# Fitting a nanobody to an acidic patch on an MmcQ/YjbR protein

How do you grip a surface where negative charges sit among greasy side chains? Covering a carboxylate takes away its water, which is costly unless the binder offers a polar partner, while the hydrocarbon next door needs a close, nonpolar fit. A largely helical site on an MmcQ/YjbR family DNA-binding protein poses both problems at once.

The target sequence: MVAVTVIDAEEVRRIALSLPQTVEKEAWSMPTFRVAGKMFVTVPDDQTSFAVRCPRYERTELIAAEPEKFWVPPHEASSAWVRVRLSALEDLDELRDILVDSWRQAAPDRLVEAFPTPEPGTGTDTGTGTEKD

The starting nanobody: QVQLQESGGGLVQPGGSLRLSCAASGFTFRIVRMSWVRQAPGEGREWVSSIGANINLKFYAKSVKGRFTIARDNVKNTLYLLMDSLKSDDTAVYYCAKVDLGDDGIIISWGQGTQVTVSS

Every structure and effect described here is predicted, and none rests on a binding measurement. Residues are numbered sequentially along each chain, without an antibody numbering scheme. Each variant is made from, and compared with, the parent sequence, meaning the best design so far.

## 1. What do R33W and S50R do?

Together they are predicted to weaken binding severely. In the parent sequence, R33 in CDR1 forms salt bridges with target E58 and D101, while S50 in CDR2 hydrogen-bonds to the same E58. The variant has no reliable pose, but tryptophan cannot make those salt bridges, and arginine may be too long for the serine's space.

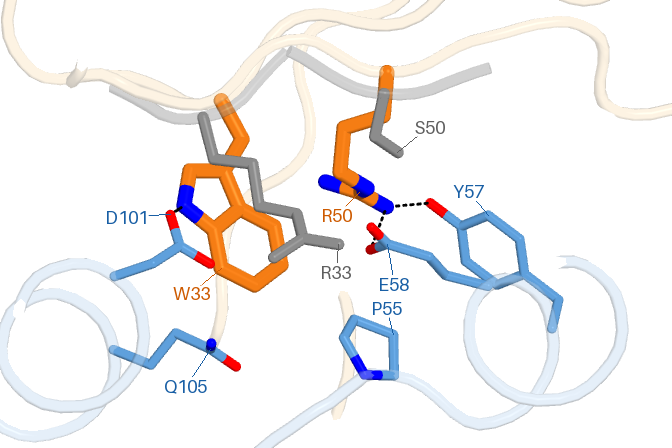
R33W and S50R near target P55, Y57, E58, D101 and Q105, with old side chains gray, new ones orange and target residues blue. The close-ups each come from a single predicted structure, whose polar contacts are dashed; only those that persist from model to model count as bonds in the text.

## 2. How does S50R fare alongside I108F?

This pair is predicted to be very damaging. Binder I108, in CDR3, has no stable target contact to lose, whereas S50 has its hydrogen bond to target E58. Crowding at position 50 could explain both variants so far, though neither isolates S50R or yields a trustworthy complex.

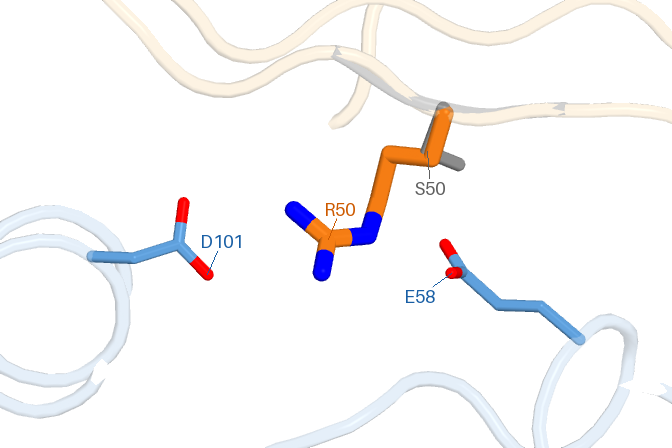
S50R overlaid on the parent sequence's pose, beside target E58 and D101.

## 3. What happens with I31K and L101S?

Predicted binding weakens sharply. Binder I31 in CDR1 normally rests against target V112 and E113, and L101 in CDR3 against target Q105. Both replacements trade hydrophobic side chains for polar ones, so lost packing is plausible, but the new contacts cannot be assigned.

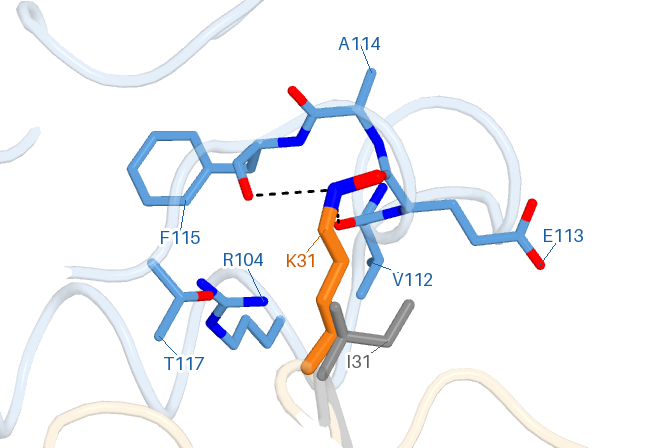
I31K among target R104, V112, E113, A114, F115 and T117.

## 4. How does CDR2 respond to G52R and I55Q?

The replacements are predicted to weaken binding greatly. Binder G52 only grazes target D101, and I55 lies against target P120. No convincing arrangement emerges for the variant. Arginine might complement the nearby acid, but a site occupied by glycine may have no room for it.

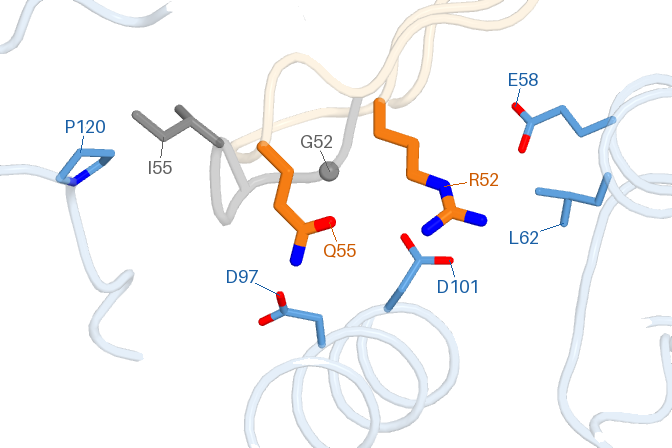
G52R and I55Q with target E58, L62, D97, D101 and P120.

## 5. What about L57Y with F59I?

Heavy damage to binding is predicted. Binder L57 in CDR2 nestles against target D97, I98 and D101, while F59 meets target L62 and F70. Adding a ring at one position and removing one at the other probably spoils this fit, although the variant's placement is too uncertain to tell.

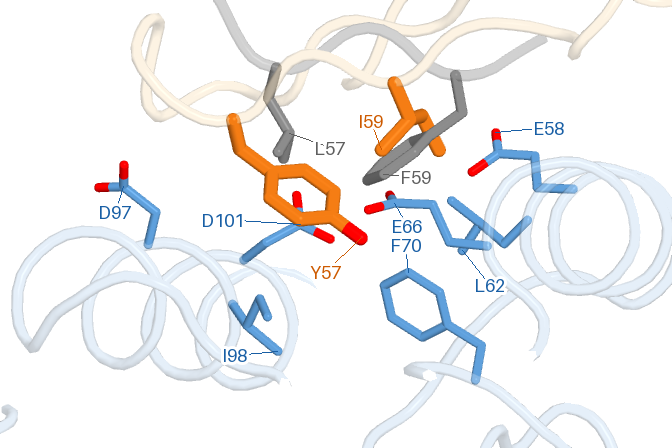
L57Y and F59I with target L62, F70, D97, I98 and D101.

## 6. What do L101T and D103W change in CDR3?

This combination is predicted to strengthen binding. Threonine keeps the leucine's contact with target Q105, and tryptophan, like the aspartate before it, only brushes target K38. The nanobody shifts, however: its W47 gains a hydrogen bond to target E58, its K58 gains a salt bridge to target D125, and its N54 loses packing against target D97.

Removing a negative charge near an acidic target may help, but neither replacement can be credited alone. Both enter the parent sequence.

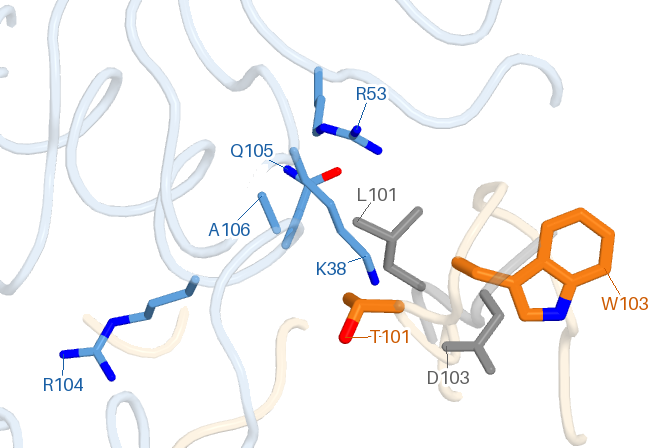
L101T and D103W with target K38, R53, R104, Q105 and A106.

## 7. Where do R33G and F59M lead?

They are predicted to weaken binding drastically, and the nanobody finds no dependable pose. Glycine cannot replace the arginine's salt bridges to target E58 and D101. Methionine remains hydrophobic but lacks the flat ring that lay against target L62 and F70. Either loss could matter.

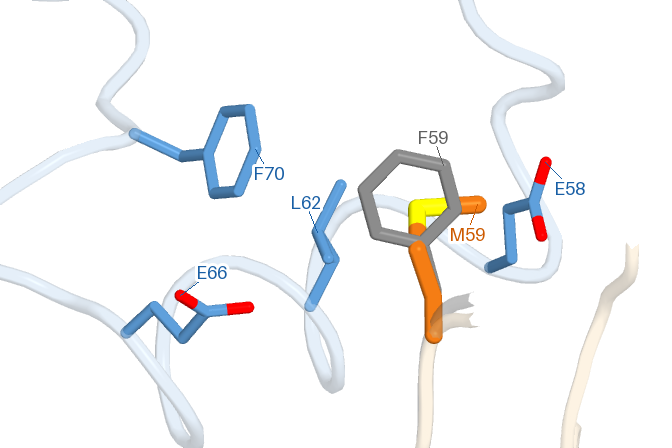
F59M overlaid on the parent sequence's pose, with target E58, L62, E66 and F70.

## 8. How does CDR1 take R30V and I31K?

The pair is predicted to be highly damaging. In the parent sequence, R30 hydrogen-bonds to target T117, which a valine side chain cannot do. Lysine again displaces the branched isoleucine that meets target V112 and E113. With no credible pose and I31K never tried alone, the blame remains shared.

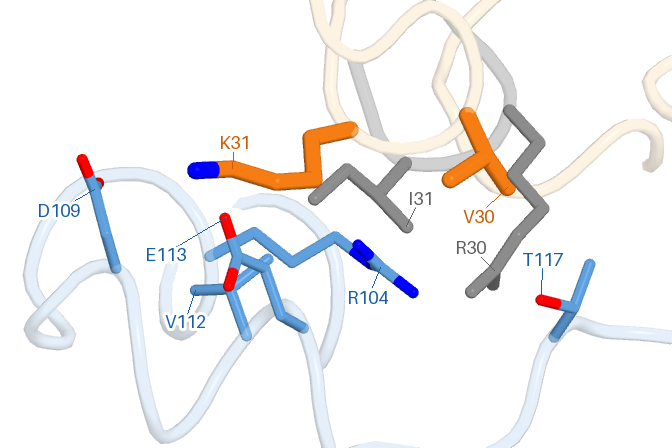
R30V and I31K near target R104, D109, V112, E113 and T117.

## 9. What comes of I55A and I108T?

Trimming both isoleucines is predicted to be advantageous. Binder I55 had been skimming target T122 and D125; in a shifted pose, alanine sits against target P120. Binder I108 had come to rest on target Y57, a contact that threonine gives up and neighboring I107 takes over.

The binder's R33 and K65 add packing against target P55 and E66, respectively. Its V37 leaves target Y57, and its W47 loses the hydrogen bond to target E58. Binder E46 also moves away from target E61, possibly easing repulsion. Both replacements are carried forward.

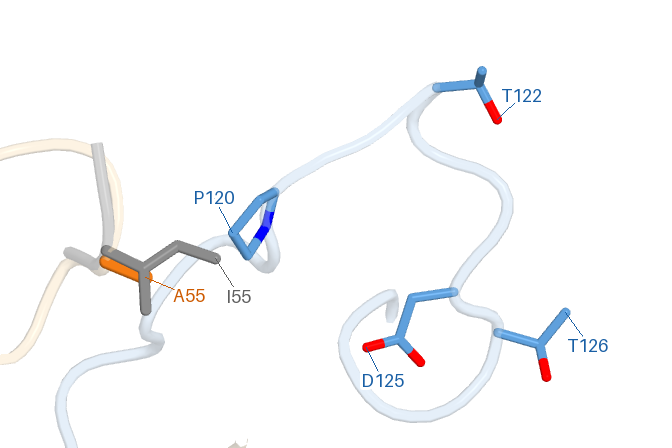
I55A with target P120, T122, D125 and T126.

## 10. What is the effect of V32T and N54E?

Predicted binding strengthens, and both replacements join the parent sequence. Binder position 32 makes no lasting target contact as either valine or threonine. At 54, an asparagine hydrogen-bonded to target D97 becomes a glutamate lying against that same acid. Like charges ordinarily repel, so the contacts do not explain the gain.

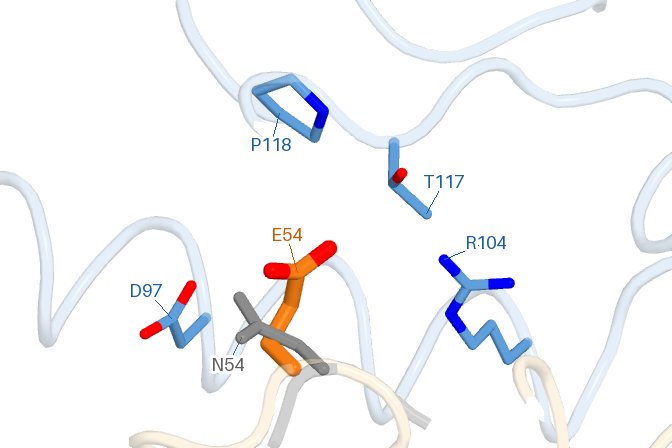
N54E beside target D97, R104, T117 and P118.

## 11. How do S35D and G105D fare?

These two are predicted to weaken binding severely. Binder S35 hydrogen-bonds to target Y57, and G105 lightly touches target P55 and Y57. The variant cannot be placed reliably, but two new carboxylates could be costly to bury beside an acidic helix.

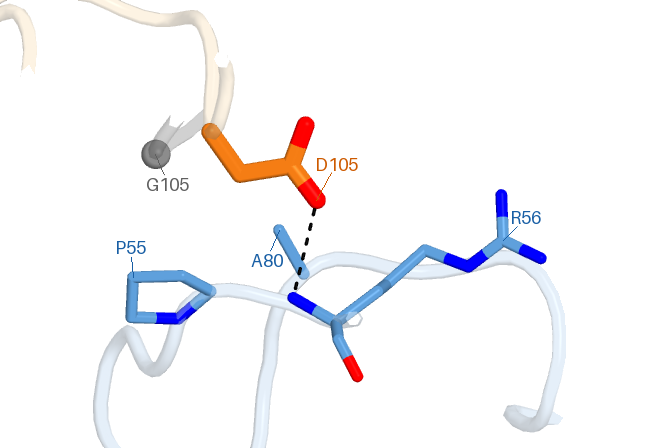
G105D near target P55, R56 and A80.

## 12. What if S35V is paired with L57N?

The result is predicted to be strongly damaging. Valine loses the serine's hydrogen bond to target Y57. Asparagine gains one to target D101 but gives up the leucine's packing across target D97, I98 and D101. As the pose shifts, binder W47, E54 and F59 lose packing against target L62, D97 and F70, respectively. The new hydrogen bond apparently cannot repay these losses.

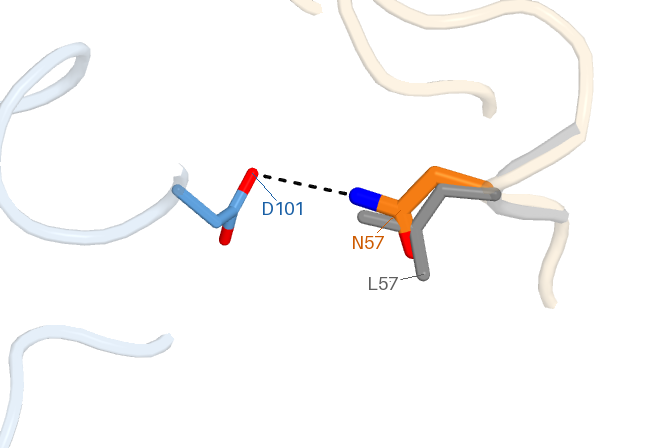
L57N beside target D101, with the old binder overlaid on the new pose.

## 13. What follows from T28A and G105S?

The pair is predicted to be tolerated, leaving binding about the same. Alanine loses the threonine's hydrogen bond and packing with target E113, while serine settles against target P55 and hydrogen-bonds to target Q105. These effects may cancel, or both may be small. The parent sequence stays as it is.

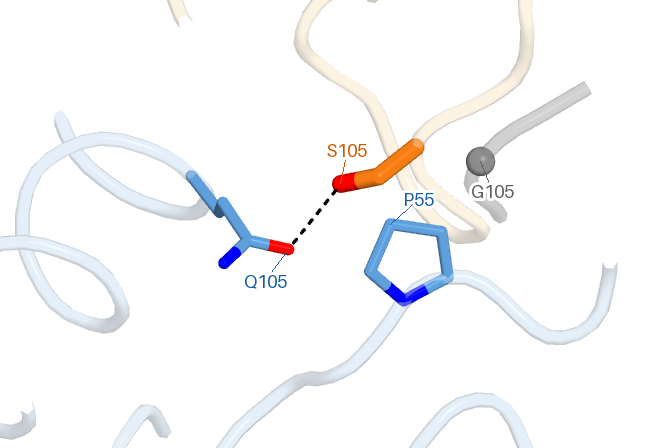
G105S with target P55 and Q105.

## 14. How do F59I and I107L affect the fit?

They are predicted to weaken binding greatly. Leucine at 107 keeps the contact with target Y57, but isoleucine at 59 meets target E58 and L62, where phenylalanine reached L62 and F70.

The nanobody moves, gaining packing against target R104 and E61 while its R33, W47 and E54 lose packing against target P55, L62 and D97. Binder E46 again approaches the like-charged target E61. The phenyl ring may help set the pose, though no variant isolates it.

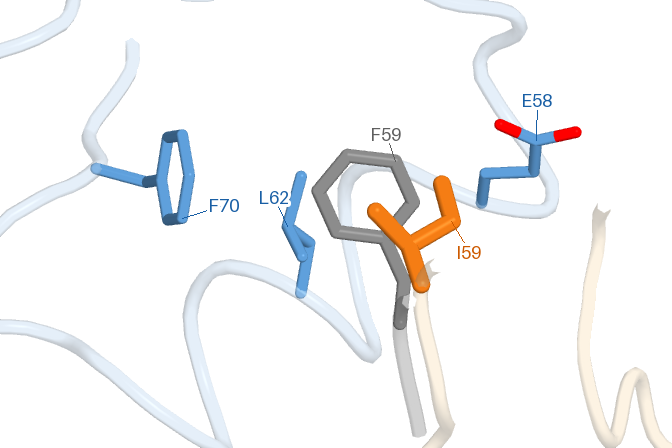
F59I with target E58, L62 and F70.

## 15. What do L57E and T101S bring?

A large loss of binding is predicted, with no well-defined complex. Glutamate would put a negative charge where leucine lies against target D97, I98 and D101, inviting repulsion. Serine also removes a methyl group from the side chain that meets target Q105.

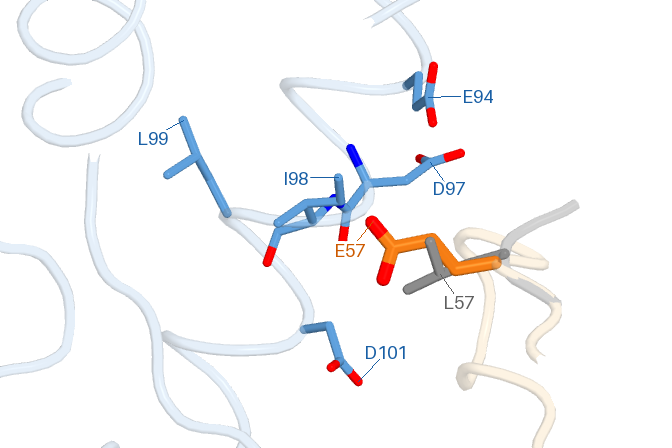
L57E overlaid on the parent sequence's pose, with target E94, D97, I98, L99 and D101.

## What does this target want from a binder?

The best design is variant 10, which carries V32T, N54E, I55A, L101T, D103W and I108T. It has a confidently modelled interface and is predicted to bind far better than the starting nanobody.

Its sequence: QVQLQESGGGLVQPGGSLRLSCAASGFTFRITRMSWVRQAPGEGREWVSSIGAEANLKFYAKSVKGRFTIARDNVKNTLYLLMDSLKSDDTAVYYCAKVDTGWDGIITSWGQGTQVTVSS

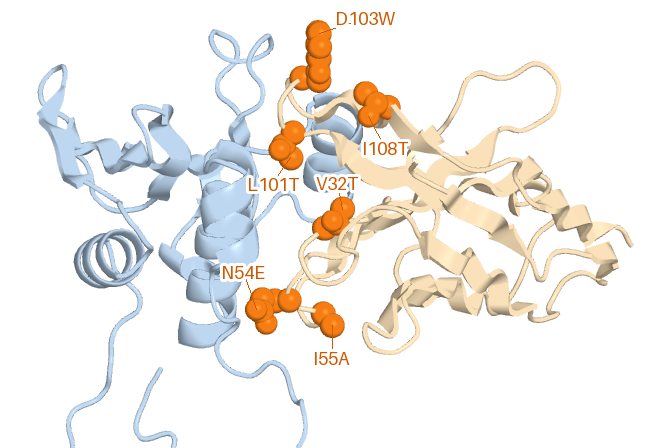
The final complex, with the target pale blue, the binder pale orange and side chains that differ from the start as orange spheres.

Because the replacements came in pairs, preferences at single positions are inferences. At the polar center, the predictions favor binder R33 bridging target E58 and D101, with small serines at 35 and 50 hydrogen-bonding to target Y57 and E58.

Around that center, they favor closely fitted hydrophobic side chains: binder I31 against target V112 and E113, leucine at 57 against target I98 and its acidic neighbors, and a phenyl ring at 59 against target L62 and F70. Binder W47, V99 and I107 cover target Y57, while binder K65 pairs with target E66 and binder T101 meets target Q105. Smaller side chains are accommodated at binder positions 55, 101 and 108.

The predictions disfavor variants that remove the binder's R33, put arginine at 50 or 52, or replace its I31, S35, L57 or F59. Even on this acidic surface, they favor a charge that fits its position over simply adding more positive residues.